# Substitutions in a minibinder against a TIGR04076 family protein

The target is an archaeal TIGR04076 family protein.

Target sequence: MTKLKITVIKTFSPEDVFGHEMKYPNGKVVTQCDHSGLSEGTEWVVENLAKPENFCGWAWHDLYKDMCILSFGGDHFWSEPGVTYTACSDGMRPVSFKLERLKET

Starting binder: GNFFSNLSEEEREEAARLLEELLLKIFEKLGIRVNEERVREGVRKFIEGDPTKEQAKEFLDFLATVLYEYVDDDEAFELYKKFAKFFQ

Predicted starting complex, target first:
Amino acid sequence: MTKLKITVIKTFSPEDVFGHEMKYPNGKVVTQCDHSGLSEGTEWVVENLAKPENFCGWAWHDLYKDMCILSFGGDHFWSEPGVTYTACSDGMRPVSFKLERLKET
Amino acid sequence: GNFFSNLSEEEREEAARLLEELLLKIFEKLGIRVNEERVREGVRKFIEGDPTKEQAKEFLDFLATVLYEYVDDDEAFELYKKFAKFFQ
Repeated sequence: MTKLKITVIKTFSPEDVFGHEMKYPNGKVVTQCDHSGLSEGTEWVVENLAKPENFCGWAWHDLYKDMCILSFGGDHFWSEPGVTYTACSDGMRPVSFKLERLKET
Repeated sequence: GNFFSNLSEEEREEAARLLEELLLKIFEKLGIRVNEERVREGVRKFIEGDPTKEQAKEFLDFLATVLYEYVDDDEAFELYKKFAKFFQ
């Protein structure tokens, strides 16, 4: 399987998205995503489309289509060959990612 | 072994052919730019990487989702069905 690199570009807070804070039903403030390993600049090398142990499962699902496209030699029409930019589907505190097809070895 | 290592060489070659043809149809419908040789190499590496049953299941579910939601092409569905038979 072609190797891919996933990079966290930016995490967003509800203030970034809505212009104001958001709260859970229990009254706690919703913050930027704090799932393990999703801090800005964090990188993973993905082989055989295998999810890294501490990668967020929801984000993995959201990125899966783009990982497949790149892994099988496809190039998205909005970015340079072998690269795309996408985000998880969290509408209150999204995380944006860069996906890269790495050179074959 | 894992998923593809239990297939004969002839079966792996047919699976690769079906998957390549299917991916080219999917990428065309999605507007994805392709190089046929790169797609063929990606398919070869996928099969040689011998994914686990769980990884193969995830991939098959993705293919089905894309075909149902975005492609809606009878020939692509027939290719998917032929390819999916290798996973029984």

Binding was never measured, and all structures and outcomes here are computed predictions.

## Mutant 1: F59N

Would F59N change how the binder holds the target?

Prediction: Yes, it binds more weakly. F59, in the binder's third helix, rests against target C68 and F72, and its backbone hydrogen-bonds to target Y64. Asparagine yields no reliable bound structure, probably because a small polar group suits this nonpolar patch poorly. The starting binder remains the parent sequence.

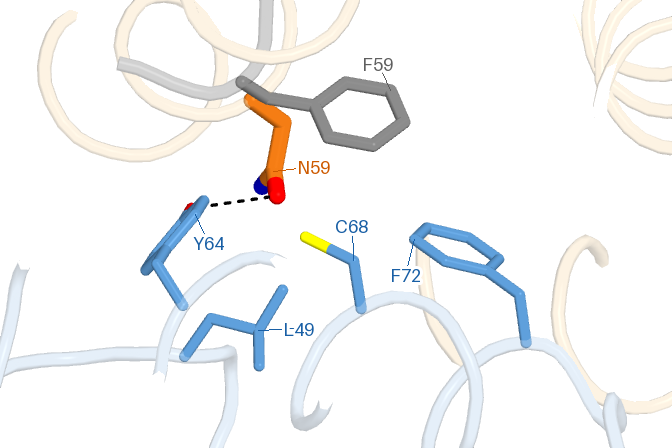
F59N near target Y64, C68 and F72, with the old side chain gray, the new one orange and target residues blue. These views use one predicted model apiece and draw its polar contacts as dashes; the text goes by what most predictions agree on, which may be fewer bonds.

## Mutant 2: E58M

Does E58M cost us any binding?

Prediction: No cost; binding holds. E58, also in helix 3, hydrogen-bonds to target W60 and lies against Y64. Methionine loses the bond but touches both rings, perhaps an even trade. The parent keeps E58.

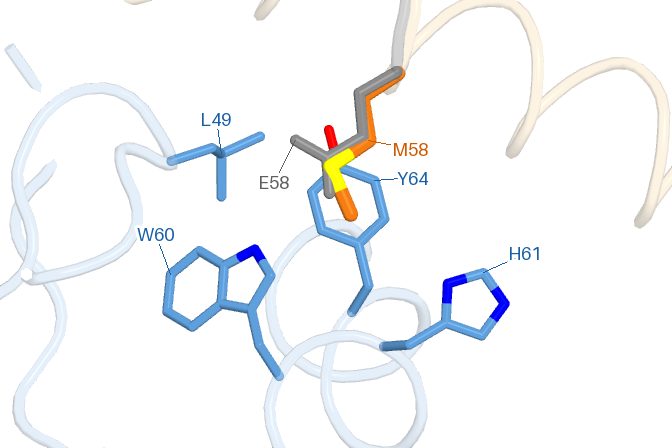
E58M beside target W60, H61 and Y64.

## Mutant 3: F62M

Is binding better after F62M, or not?

Prediction: Not better; about the same. Methionine covers target Y64, K65 and C68 from helix 3 just as phenylalanine does, suggesting that a ring is optional here. The substitution is not kept.

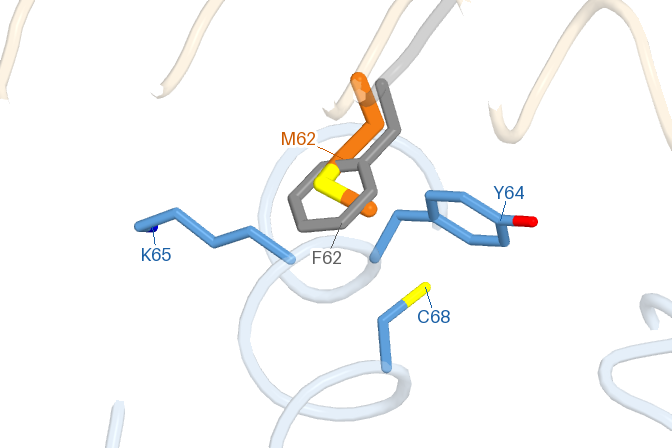
F62M with target Y64, K65 and C68.

## Mutant 4: F59L

Would F59L make any difference to binding?

Prediction: Yes, the binder binds far more strongly. Leucine gives up target C68 but retains F72 and the backbone bond to Y64. Elsewhere, binder V34 reaches target G74, R38 bonds to the backbone of target G73, and the backbone of F46 bonds to target N48. A more compact hydrophobic side chain may let the whole binder settle more snugly. F59L enters the parent sequence.

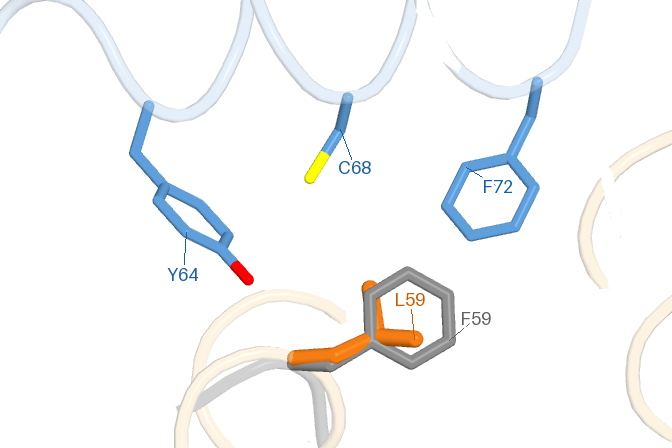
F59L with target Y64, C68 and F72.

## Mutant 5: I32V

Is there a price for I32V?

Prediction: No, binding holds roughly steady. From a binder loop, I32 touches target I69, G74, D75 and H76. Valine, a carbon shorter, reaches only I69 and G74, a loss this parent appears to tolerate. I32 stays.

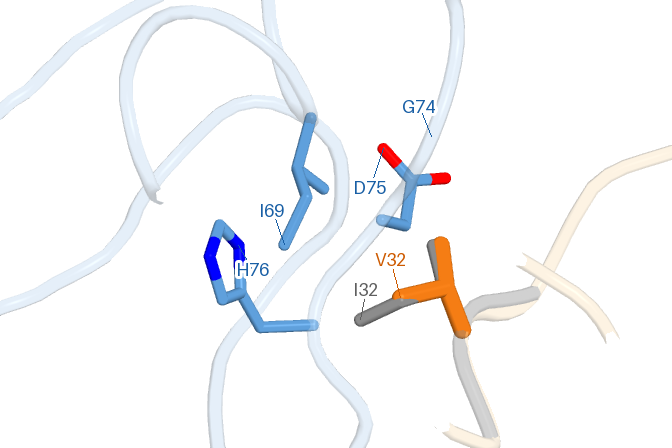
I32V beside target I69, G74, D75 and H76.

## Mutant 6: I32L/K45F

Does I32L/K45F improve binding, or not?

Prediction: It does not; binding is far worse. Leucine branches differently from isoleucine and keeps only target I69. In binder helix 2, F45 still touches target M1, T2 and E104 but cannot form lysine's salt bridge to E104. Either loss could be responsible, and neither substitution is kept.

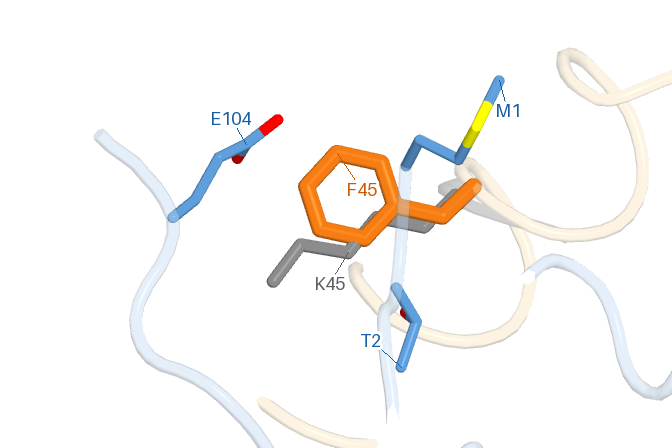
K45F near target M1, T2 and E104.

## Mutant 7: L59V/F62L

Would the binder bind any differently with L59V/F62L?

Prediction: Yes, far more weakly. L62 preserves phenylalanine's contacts, while V59 touches target F72 but loses the backbone bond to Y64. The contacts that binder V34, R38 and F46 gained with F59L also disappear. Valine may be too short, though the pairing leaves that uncertain. The parent stands.

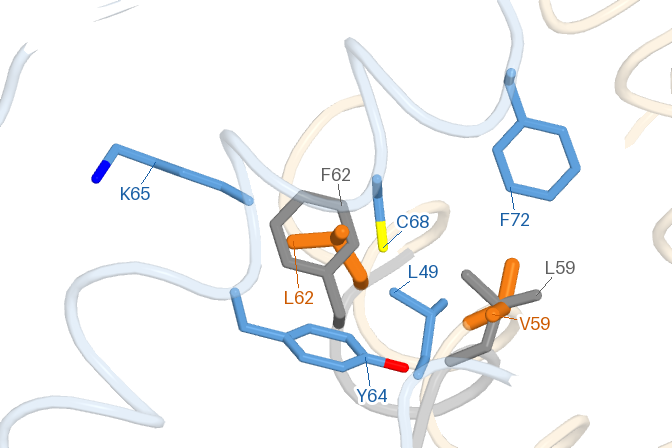
L59V/F62L among target Y64, K65, C68 and F72.

## Mutant 8: E41I/E58Y

Does E41I/E58Y sacrifice any binding?

Prediction: No, it is essentially unchanged. Replacing E41 in helix 2 removes a negative charge near target E104, and isoleucine makes no lasting contact. Y58 lies against target W60 and Y64 and hydrogen-bonds to H61, but binder L59 loses its bond to Y64. Gains and losses may cancel, and the pair is set aside.

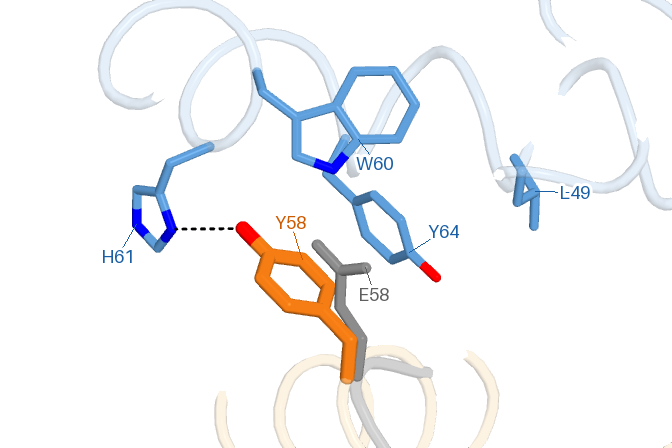
E58Y with target W60, H61 and Y64.

## Mutant 9: L59Y

Is binding better with L59Y?

Prediction: No, it is far worse. Leucine's fit against target F72 gives way to a complex that cannot be modelled with confidence. Phenylalanine already trails leucine here, and tyrosine adds a hydroxyl that may be hard to bury. L59 stays.

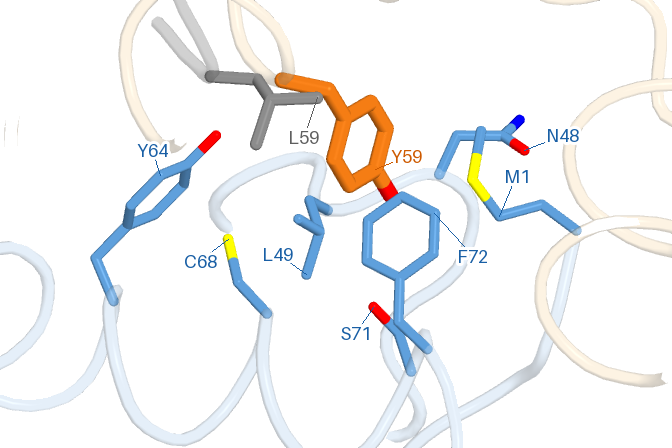
L59Y amid target residues including Y64, C68, S71 and F72.

## Mutant 10: L23N/E58D

Would L23N/E58D alter binding?

Prediction: Yes, it becomes much weaker. In binder helix 1, N23 still meets target F72, but offers a polar amide where leucine offered hydrocarbon. D58, shorter than glutamate, loses the bond to target W60 and only grazes Y64. Both changes plausibly hurt, and neither is adopted.

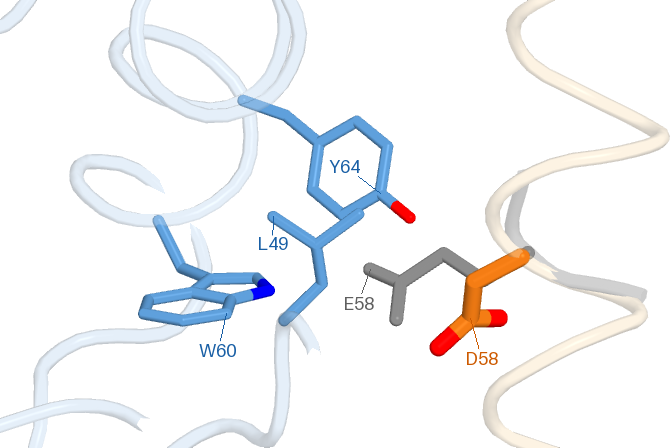
E58D near target L49, W60 and Y64.

## Mutant 11: G42R/F62H

Does G42R/F62H cost us anything in binding?

Prediction: No, it gains binding. G42, in helix 2, has no side chain and hardly reaches the target. Arginine extends along target T2, S71, F72, R101 and E104, hydrogen-bonds to the backbones of K3, S71 and L102, and forms a salt bridge with E104, while binder K45 loses its own. H62 keeps phenylalanine's contacts with target Y64, K65 and C68.

Arginine's long arm and multiple hydrogen-bond donors make it a plausible source of the gain, but neither substitution is tested alone. Both join F59L in the parent sequence.

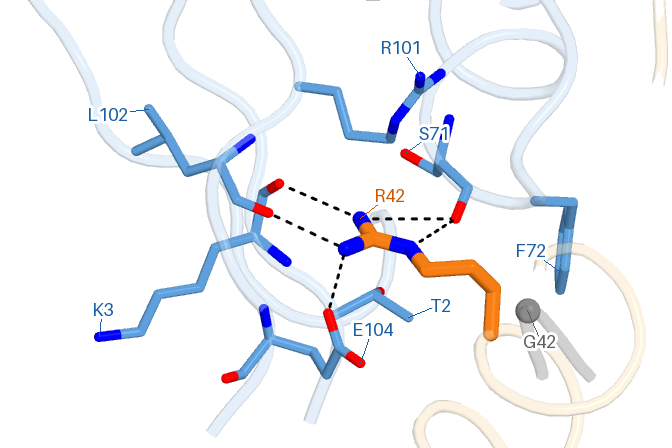
G42R among target T2, K3, S71, F72, R101, L102 and E104.

## Mutant 12: I32V/V34A

Is binding better after I32V/V34A, or not?

Prediction: Not better; far worse. In the parent, I32 spans target I69 and G74 through H76, while V34 just brushes G74. Shortening both leaves no dependable bound arrangement, perhaps because the binder loop loses support. The parent is retained.

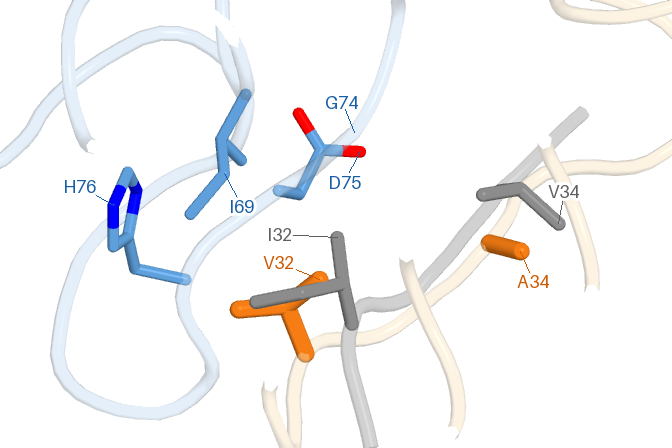
I32V/V34A beside target I69, G74, D75 and H76.

## Mutant 13: G49A/T65M

Would G49A/T65M leave the binder binding any differently?

Prediction: Yes, far more weakly. G49, in helix 2, skims target M1 and N48; alanine skims only N48. In helix 3, methionine reaches target H61, where threonine has no stable contact. Meanwhile binder R42 loses its bonds to the target's K3 and S71 backbones, which may outweigh the addition. Neither substitution is kept.

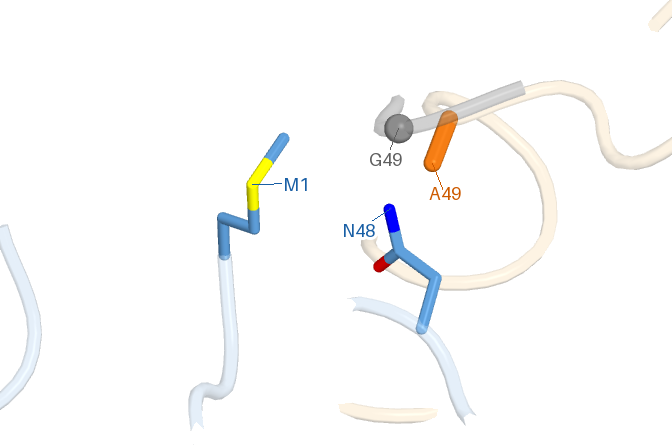
G49A near target M1 and N48.

## Mutant 14: K45E/T65M

Is any binding lost with K45E/T65M?

Prediction: Yes, a great deal. K45 touches target M1 and E104 and shares a backbone hydrogen bond with M1. Glutamate loses these contacts and puts a negative charge near E104, which probably repels it. M65 again reaches target H61, and binder R42 again lets go of K3 and S71 backbone bonds. The parent stands.

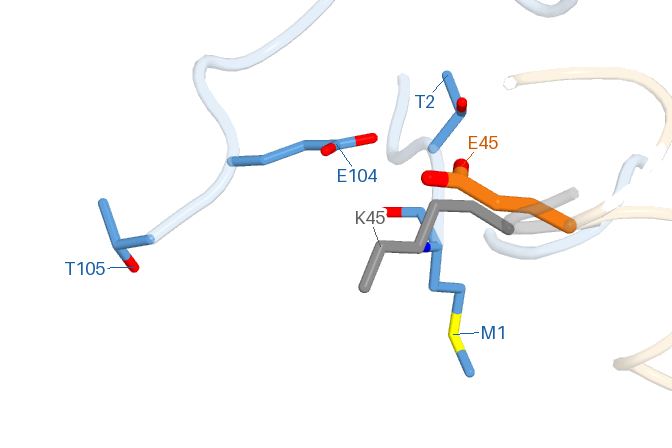
K45E with target M1, T2, E104 and T105.

## Mutant 15: E48N/T65M

Does E48N/T65M make binding better?

Prediction: No, it makes it far worse. Binder position 48, in helix 2, has no sustained target contact with either side chain. M65 touches target H61, while binder R42 loses its bond to target K3 and R38 its salt bridge to target D75. The recurring pattern suggests that M65 disturbs the fit, although it is never tested alone. The pair is dropped.

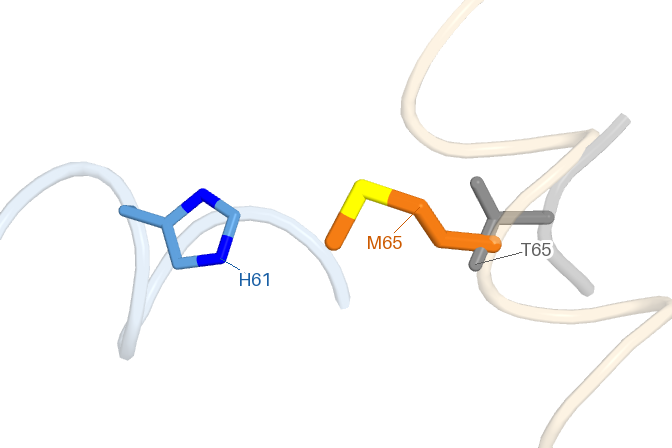
T65M beside target H61.

## Mutant 16: I32V

Would I32V change binding now that the parent carries G42R/F62H?

Prediction: Yes, it weakens greatly. Isoleucine's hold on target I69 and G74 through H76 is replaced by no trustworthy bound structure. The same substitution is neutral in the earlier parent, and the contacts do not explain the difference. Tolerance in one background evidently need not transfer to another. I32 stays.

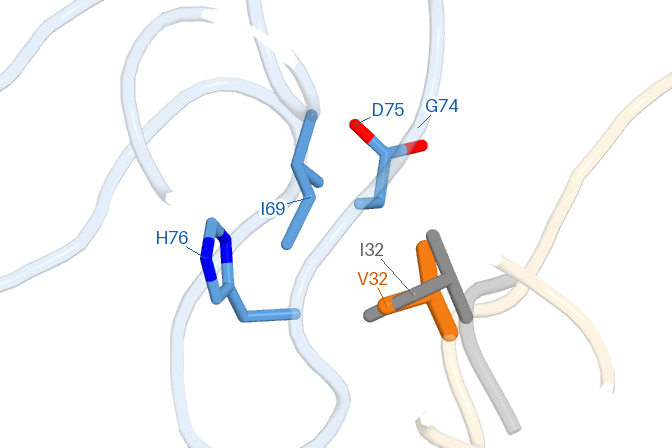
I32V with target I69, G74, D75 and H76.

## Mutant 17: F46Q/D50E

Does F46Q/D50E come at a cost?

Prediction: Yes, much binding is lost. F46, in helix 2, leans on target N48 and F72 and bonds to N48 through its backbone; D50, in the following loop, scarcely touches N48. The mutant has no confidently placed complex. Trading a ring for a polar amide beside target F72 is the likelier cause, though D50E may contribute. Neither is kept.

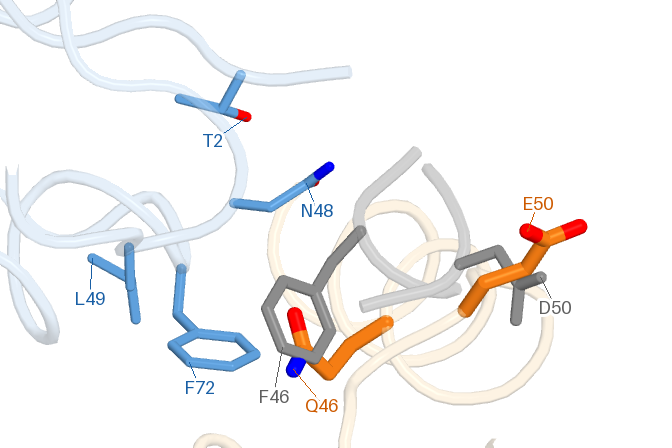
F46Q/D50E near target T2, N48, L49 and F72.

## Mutant 18: I32V/R38T

Is binding improved by I32V/R38T, or not?

Prediction: It is not; it is far worse. V32 keeps target I69 and G74 but misses D75 and H76. In helix 2, R38 rests on target G73 and forms a salt bridge with D75, whereas short, uncharged threonine only brushes F72 and G73. Since I32V alone is already very costly in this parent, the share due to R38T is unknown. The parent is unchanged.

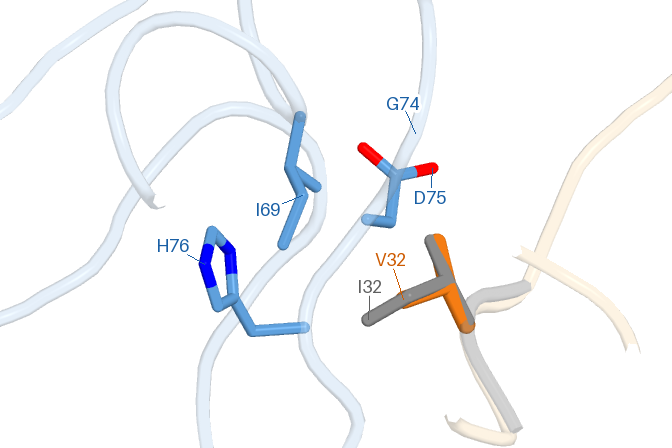
I32V near target I69, G74, D75 and H76.

## Mutant 19: L59M

Would L59M make the binder bind any differently?

Prediction: Yes, far more weakly. Leucine sits against target F72 with its backbone bonded to Y64, but methionine gives no convincing docked structure. Both are hydrophobic, so leucine's compact, branched shape probably matters too. L59 stays.

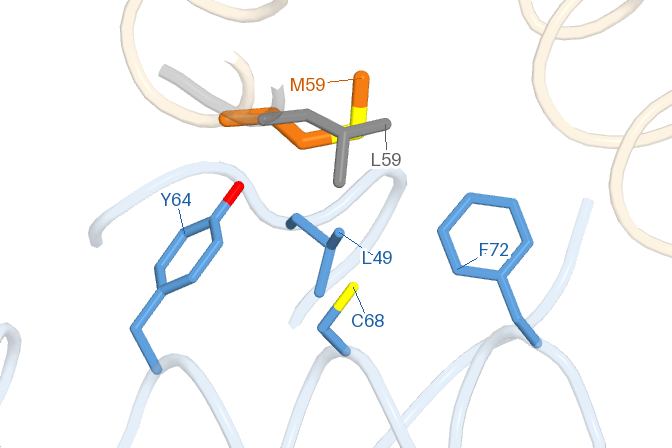
L59M with target L49, Y64, C68 and F72.

## The resulting design

The best design overall carries G42R/F59L/F62H. It has a confidently modelled interface and is predicted to bind far better than the starting binder.

Final sequence: GNFFSNLSEEEREEAARLLEELLLKIFEKLGIRVNEERVRERVRKFIEGDPTKEQAKELLDHLATVLYEYVDDDEAFELYKKFAKFFQ

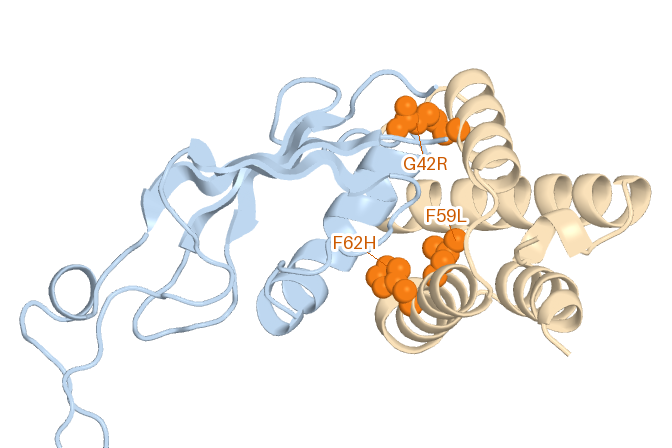
The final complex, with the target pale blue, the binder pale orange and side chains that differ from the start as orange spheres.

## What this target wants from a binder

The predictions favor a hydrophobic cluster around target F72, supplied by binder L19, L23, F27, V43, F46 and L59. Position 59 is especially selective: leucine fares best, ahead of phenylalanine, tyrosine, methionine and asparagine. Mutants with polar amides at 23 or 46 fare badly, though each has a second substitution.

Along target I69 and the G74 to H76 loop, the predictions favor full-length isoleucine at binder 32, with R33 and R38 engaging target D75. Near the target's chain ends they favor positive side chains: R42, adopted together with H62, reaches E104 and nearby backbone groups, while K45 sits against M1 and E104.

Binder positions 58 and 62, facing target Y64, appear more forgiving of fairly large side chains. Glutamate, methionine and tyrosine at 58, and phenylalanine, methionine and histidine at 62, all occur without a predicted overall loss.

The predictions argue against shortening I32 in the final background or replacing L59. With less certainty, they also disfavor removing the positive charge at 45 and placing methionine at 65, whose added contact repeatedly comes with a disturbed R42 network.